# Side-Chain Chemistry at the Surface of a Clostridiales Core-Binding Domain

The core-binding (CB) domain-containing protein of a Clostridiales bacterium presents a chemically mixed site. Its helices and loops place lysines, arginines and aspartates close to aromatic and aliphatic side chains, so a binder must cover nonpolar surface without stranding charged groups away from water. All structures here came from modelling, and the effects on binding were computed from those models rather than measured.

The target sequence, possibly one domain of a larger protein, was: MTNKQLLNKMKNDMRMRNFSHYTYDSYLGKTKAIMKYFGEKKLEDVTTEELRRFLLKYLKDERKLGDRSINYYNSVIRFIYEVTLDKVLNKKQIPMRKQKKCVYKVLTKEELSTFFNVCDNFKFKTIFMLVYGS

The starting design, a 78-residue minibinder with three helices, was: PFFLFFILLLLAQLFQDFLDDFKKKHGDDFTKDDLKNFFRNFEQKAYYFVKDNFKKHGGDDDGVFDFFDKFLDFFFDV

Each trial applied one or more substitutions to the working design, the best obtained up to that point, and was compared with it.

## Helices 2 and 3 and the loop after helix 1

The first trial, F71L in helix 3 of the binder, was predicted to weaken binding and was not kept. F71 had made no consistent contact with the target, yet the leucine variant could not be placed with confidence. The contacts offered no explanation, although the ring may have supported the binder's own fold.

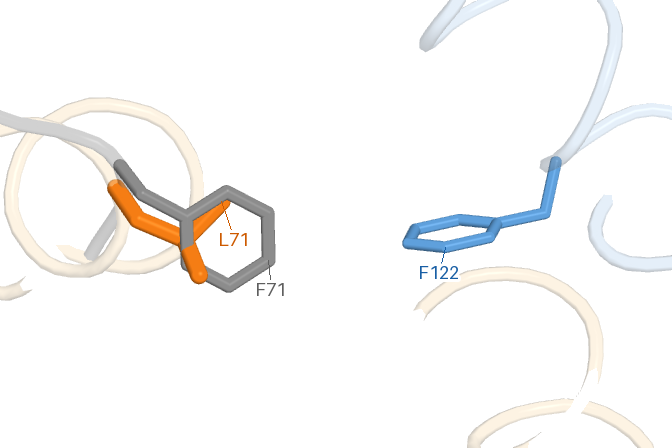
F71L near target F122, with the old side chain in gray, the new one in orange and target residues in blue. Dashes in these pictures mark polar contacts in a single prediction; the description keeps to bonds found in a majority of the models.

Y48F, in helix 2, was predicted to strengthen binding and became the working design. The tyrosine had packed against target H21 and Y22, with hydrogen bonds to their backbone and to H21 and D25. Phenylalanine gave up those bonds but lay against all three residues. Meanwhile, binder Y47 gained a hydrogen bond to target D25 and packing on S26, and binder K51 formed a salt bridge with D25. Removing the hydroxyl may have freed the aspartate for better partners.

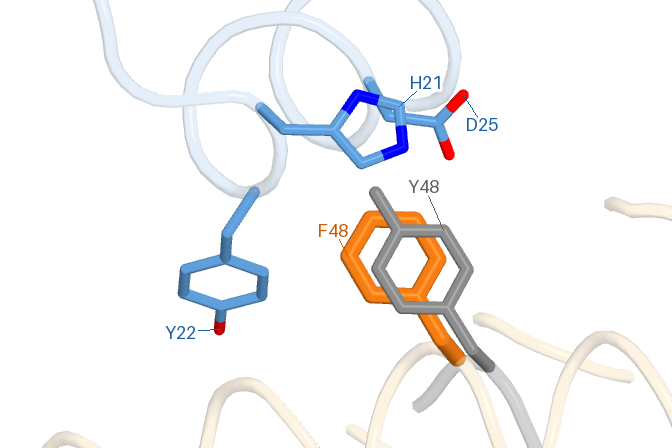
Y48F with target H21, Y22 and D25.

Predicted binding was essentially unchanged by D28M, in the loop after helix 1, and the aspartate was retained. It had only grazed target K109 and S113, whereas methionine packed on S113. Binder F15 gained contact with target C119, but binder F30 lost its backbone hydrogen bond to K109, so the changes may have cancelled.

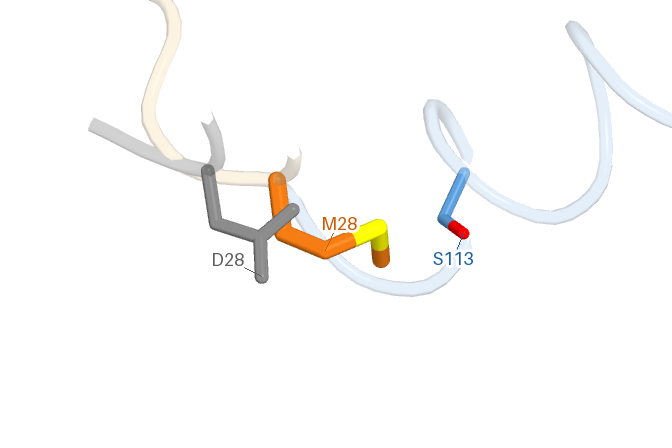
D28M beside target S113.

Together, F65T, D69H and L72M in helix 3 were predicted to weaken binding greatly and were discarded. F65 had covered target S26, G29 and K30, D69 had formed a salt bridge with K30 and a backbone hydrogen bond with S69, and L72 had brushed Y22 and R68. The variant had no reliable pose. Loss of the salt bridge was a plausible cause, but the three effects could not be separated.

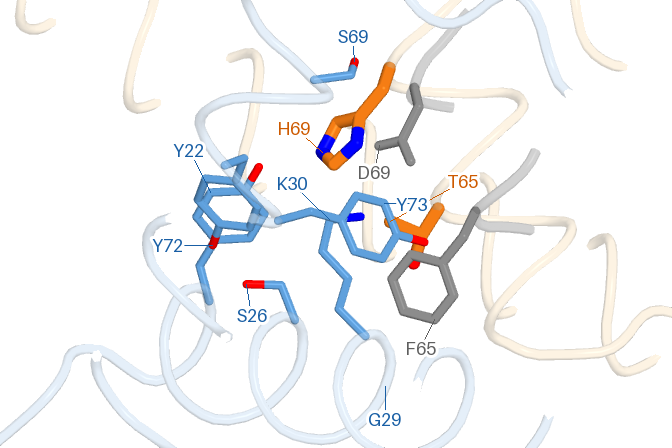
D69H and F65T, laid onto the earlier design's pose, with target Y22, S26, G29, K30, S69, Y72 and Y73.

The charge reversal D73K was also predicted to weaken binding sharply, so D73 stayed. The aspartate had hydrogen-bonded to target S69 and the backbone of G66, while lysine kept only the packing on G66. Binder D69 gained contact with target L65 but lost its hydrogen bond to S69, and binder E43 and K70 lost their packing on target Y22 and L65, respectively. This pattern suggested that a short hydrogen-bond acceptor at position 73 helped seat the whole helix.

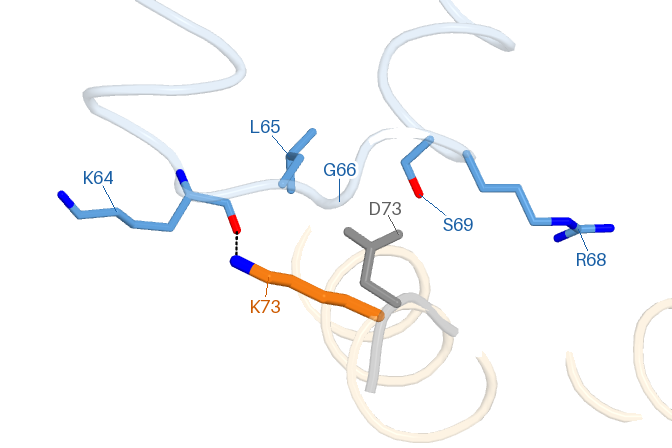
D73K with target K64, L65, G66, R68 and S69.

For L72E alone, the prediction was again much weaker binding, and the leucine remained. Although it had made only glancing contact with target Y22 and R68, its replacement left no dependable pose. A glutamate might have been expected to suit the arginine, but partly burying a charge near binder D69 and D73 may have cost more than any pairing could repay.

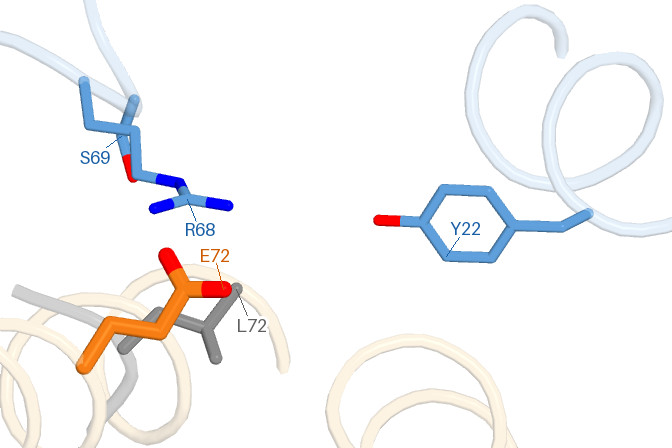
L72E near target Y22, R68 and S69.

The next trial combined F30L in the loop, Q44G in helix 2 and D69E in helix 3; it was predicted to weaken binding severely and was dropped. F30 had packed on target K109 and L112, Q44 had rested on Y22, and D69 had engaged K30 and S69. The variant could not be positioned confidently. A smaller nonpolar group, a helix-destabilizing glycine and a longer acid were all possible liabilities.

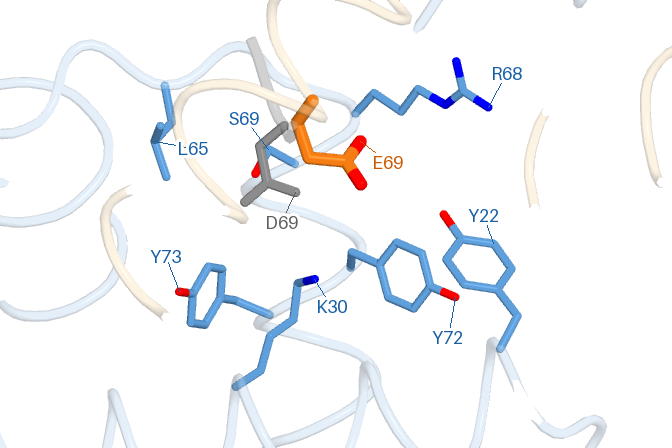
D69E with target Y22, K30, L65, R68, S69, Y72 and Y73.

## Helix 1 and the contacts along helix 3

Q13N and Q16M in helix 1, made with F75W in helix 3, were predicted to weaken binding and were not adopted. The shorter asparagine lost Q13's hydrogen bond to target K123. Q16 had packed on that lysine, whereas methionine merely skimmed C119, D120 and K123. The larger ring at position 75 lay on target T126 instead of F122, and binder F76 lost its packing on R68. Several contacts thus loosened, with no single substitution clearly responsible.

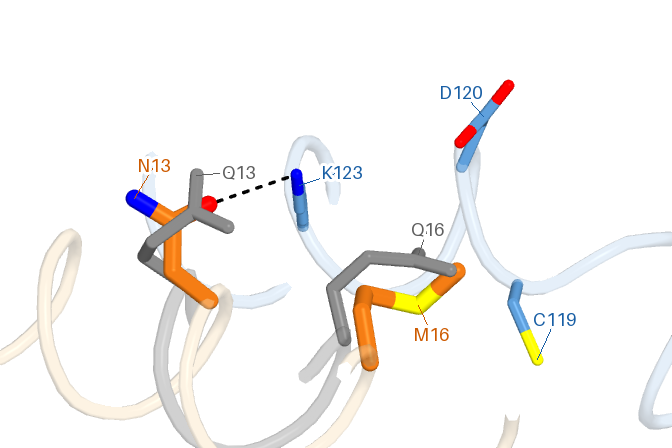
Q16M and Q13N beside target C119, D120 and K123.

The combination of L19I, F74K and F76Y was predicted to strengthen binding, and all three were carried forward. In helix 1, isoleucine preserved L19's packing on target F116. In helix 3, lysine abandoned F74's contacts with target M129 and L130, while tyrosine kept the ring at position 76 against R68. Binder L72 now packed on R68 too. Closer enclosure of the arginine, whose flat guanidinium group suits aromatic neighbours, may have contributed, but the trial did not apportion the gain.

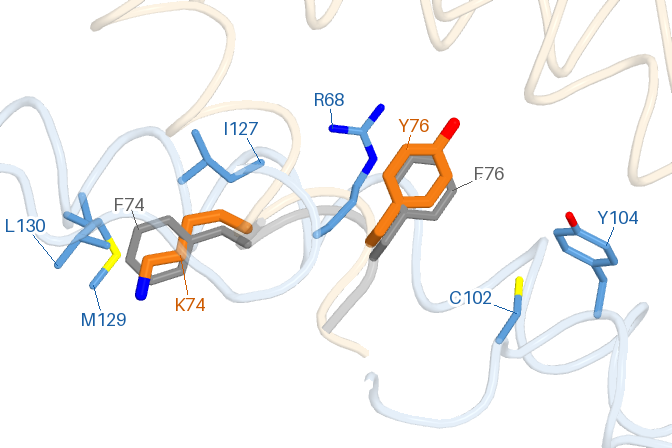
F74K and F76Y with target R68, C102, Y104, I127, M129 and L130.

With D66Y in helix 3, binding was predicted to weaken, and the working design stood. The aspartate had formed a salt bridge with target R63; tyrosine could only pack against it. This arginine appeared better served by a complementary charge than by a ring.

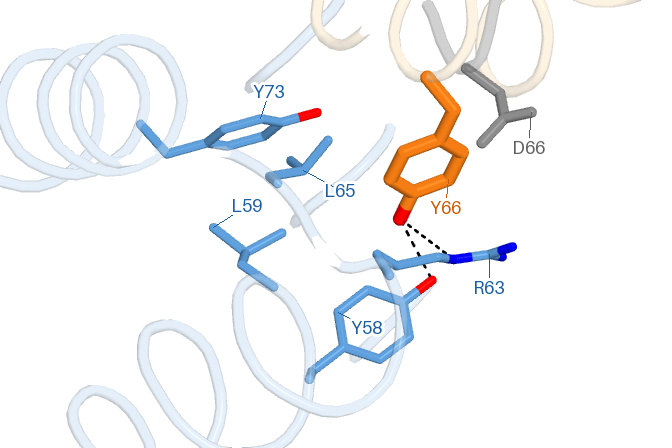
D66Y with target Y58, L59, R63, L65 and Y73.

A trial of F5L and A12M in helix 1 with L72M in helix 3 was predicted to weaken binding and was set aside. Position 5 had no persistent contact before or after. M12 reached target F122, K123 and T126, which A12 had not consistently touched, but M72 largely lost the leucine's packing on R68. Added contact along helix 1 was therefore not enough to improve this variant.

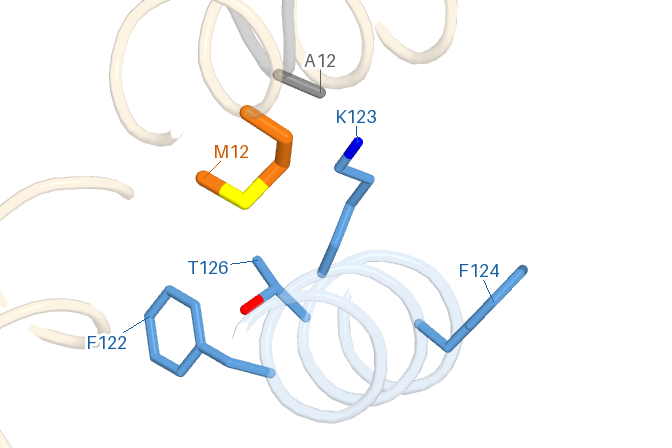
A12M against target F122, K123, F124 and T126.

F30I, F38I and Q44M together were predicted to weaken binding markedly, and none was kept. The loop residue F30 had lain on target K109 and L112, while in helix 2, F38 had packed on F116 and Q44 on Y22. No trustworthy pose emerged. Exchanging two broad rings for branched side chains may have disrupted the nonpolar patch, although Q44M could also have contributed.

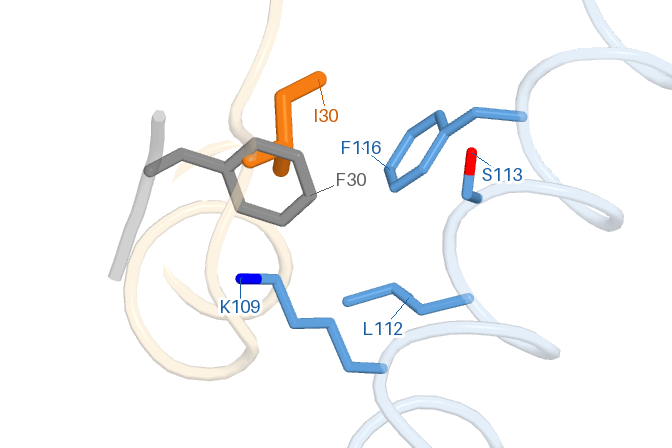
F30I with target K109, L112, S113 and F116.

On its own, F5L left predicted binding about the same and was not retained. The phenylalanine had no stable target contact, and leucine only brushed V131. This pointed to A12M, L72M or their combination as the likelier source of the earlier loss.

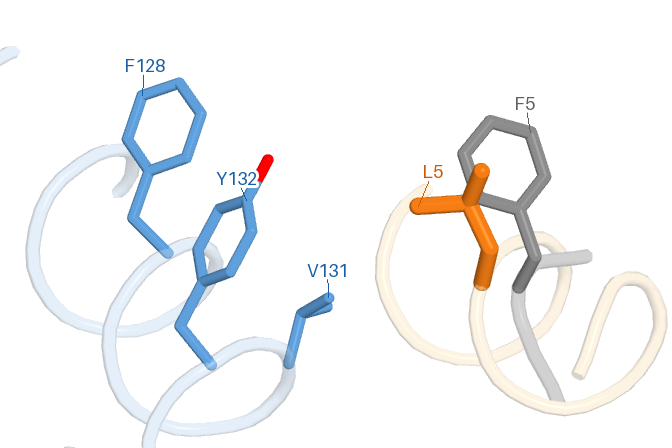
F5L near target F128, V131 and Y132.

F65N was predicted to strengthen binding and entered the working design. The phenylalanine had spread across target S26, G29 and K30, whereas asparagine made a hydrogen bond to the backbone of G29. Binder F68 also came to pack on target Y22. Glycine leaves its backbone accessible, and a compact amide may have exploited this while letting helix 3 settle closer.

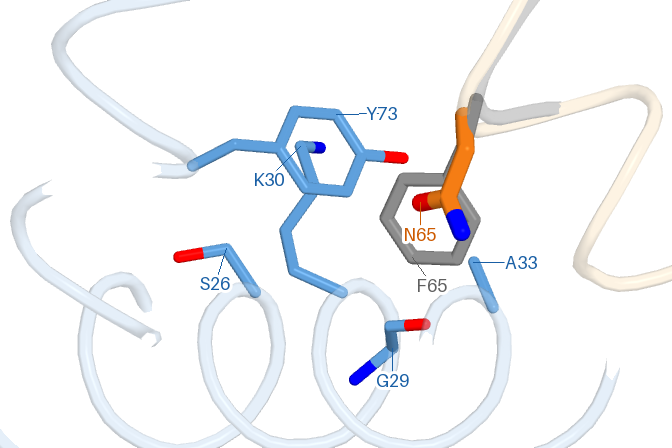
F65N with target S26, G29, K30, A33 and Y73.

## The helix 1 face, the loop and the binder's C-terminal end

Weaker binding was predicted for Q16K, D66E and V78L together, which were discarded. Position 16 only skirted target D120 with either side chain. The longer glutamate lost D66's salt bridge to target R63, and the terminal leucine left V78's site on V103 and F115 to graze T126. Binder K74 gained packing on target L130, but binder F15 and F39 lost theirs on C119 and F115, respectively. Side-chain length may have mattered even where chemical character was conserved.

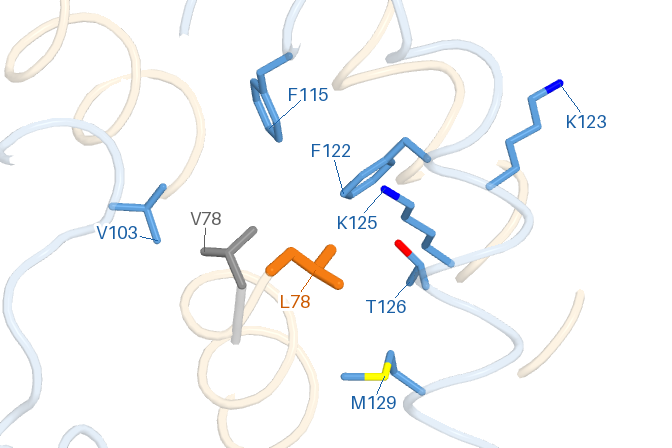
V78L with target V103, F115, F122, K123, K125, T126 and M129.

L9V made no appreciable difference to predicted binding, and L9 was kept. Neither side chain held a contact with the target, consistent with this part of helix 1 now lying outside the interface.

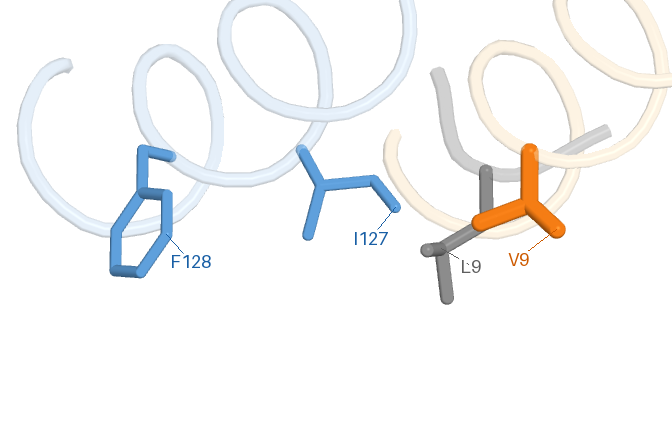
L9V near target I127 and F128.

Q13K was likewise predicted to be neutral and was not carried forward. The glutamine's earlier hydrogen bond to target K123 was already absent from the working design, and lysine found no regular partner.

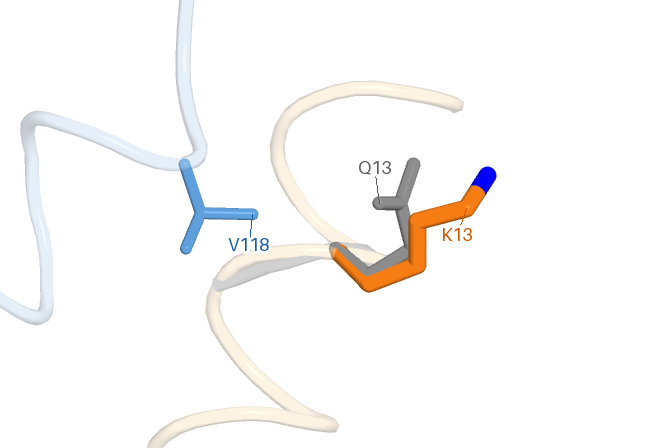
Q13K near target V118, with the old binder laid onto the new pose.

In the loop, D29N had little predicted effect on binding, so D29 remained. Its salt bridge with target K109 dwindled to a faint contact with asparagine. The ion pair may have been worth little because it competed with surrounding water.

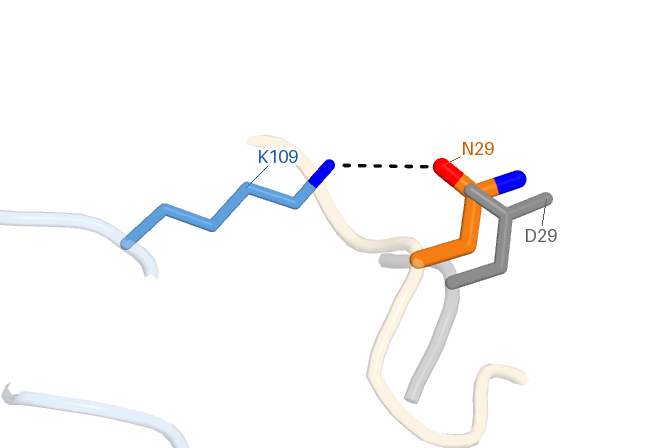
D29N beside target K109.

Y76F, which restored the starting residue, was predicted to weaken binding greatly and was rejected. Tyrosine had packed on target R68, whereas phenylalanine barely reached R68, K101 and C102. The hydroxyl therefore mattered in this background, perhaps by orienting the ring, although no hydrogen bond was seen to explain so large an effect.

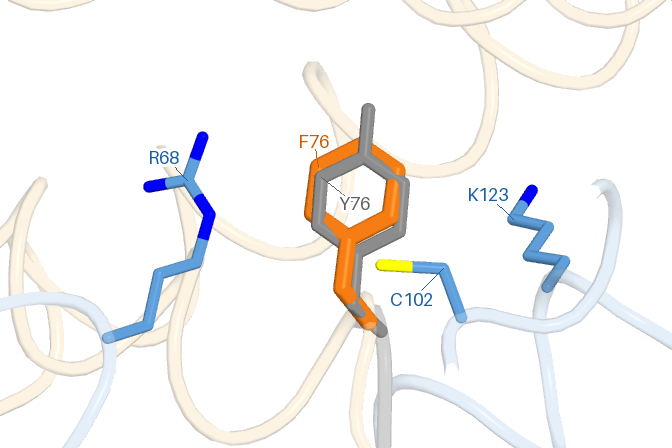
Y76F with target R68, C102 and K123.

## The assembled interface

The best design carried L19I, Y48F, F65N, F74K and F76Y. It had a confidently modelled interface and was predicted to bind far more strongly than the starting design.

Its sequence was: PFFLFFILLLLAQLFQDFIDDFKKKHGDDFTKDDLKNFFRNFEQKAYFFVKDNFKKHGGDDDGVNDFFDKFLDKFYDV

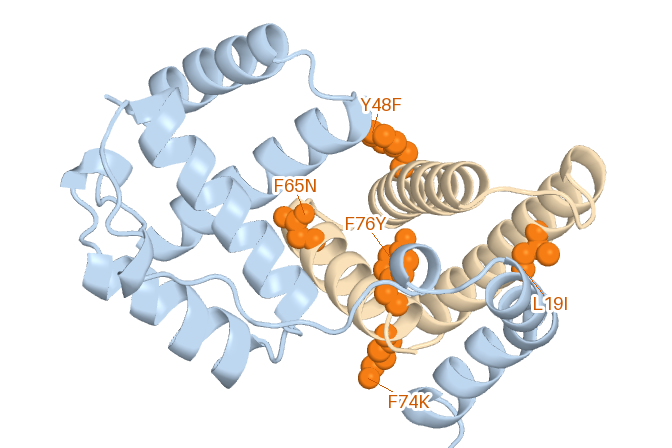
The final complex, with the target in pale blue, the binder in pale orange and the side chains that differ from the start as orange spheres.

The predictions favored short polar side chains along helix 3: asparagine at binder position 65 for the backbone of target G29, aspartate at 66 for R63, and aspartate at 73 for G66 and S69. Binder D69, paired with target K30, probably belonged with them, although it was changed only in combinations. Target R68 was best served by tyrosine at 76, with leucine at 72 alongside. On helix 2, phenylalanine was preferred at 48, covering target H21 and Y22 while binder Y47 and K51 engaged D25.

Binder F30, L35, F38, F39 and V78 covered the nonpolar patch around target V103, Y104, L112, F115 and F116, although none was tested singly. Positions 5, 9, 13, 28 and 29 tolerated the single substitutions tried. The predictions argued against an acid at 72, a positive charge at 73, a ring in place of the acid at 66, loss of the hydroxyl at 76, and shrinking F71, even though it made no steady contact with the target.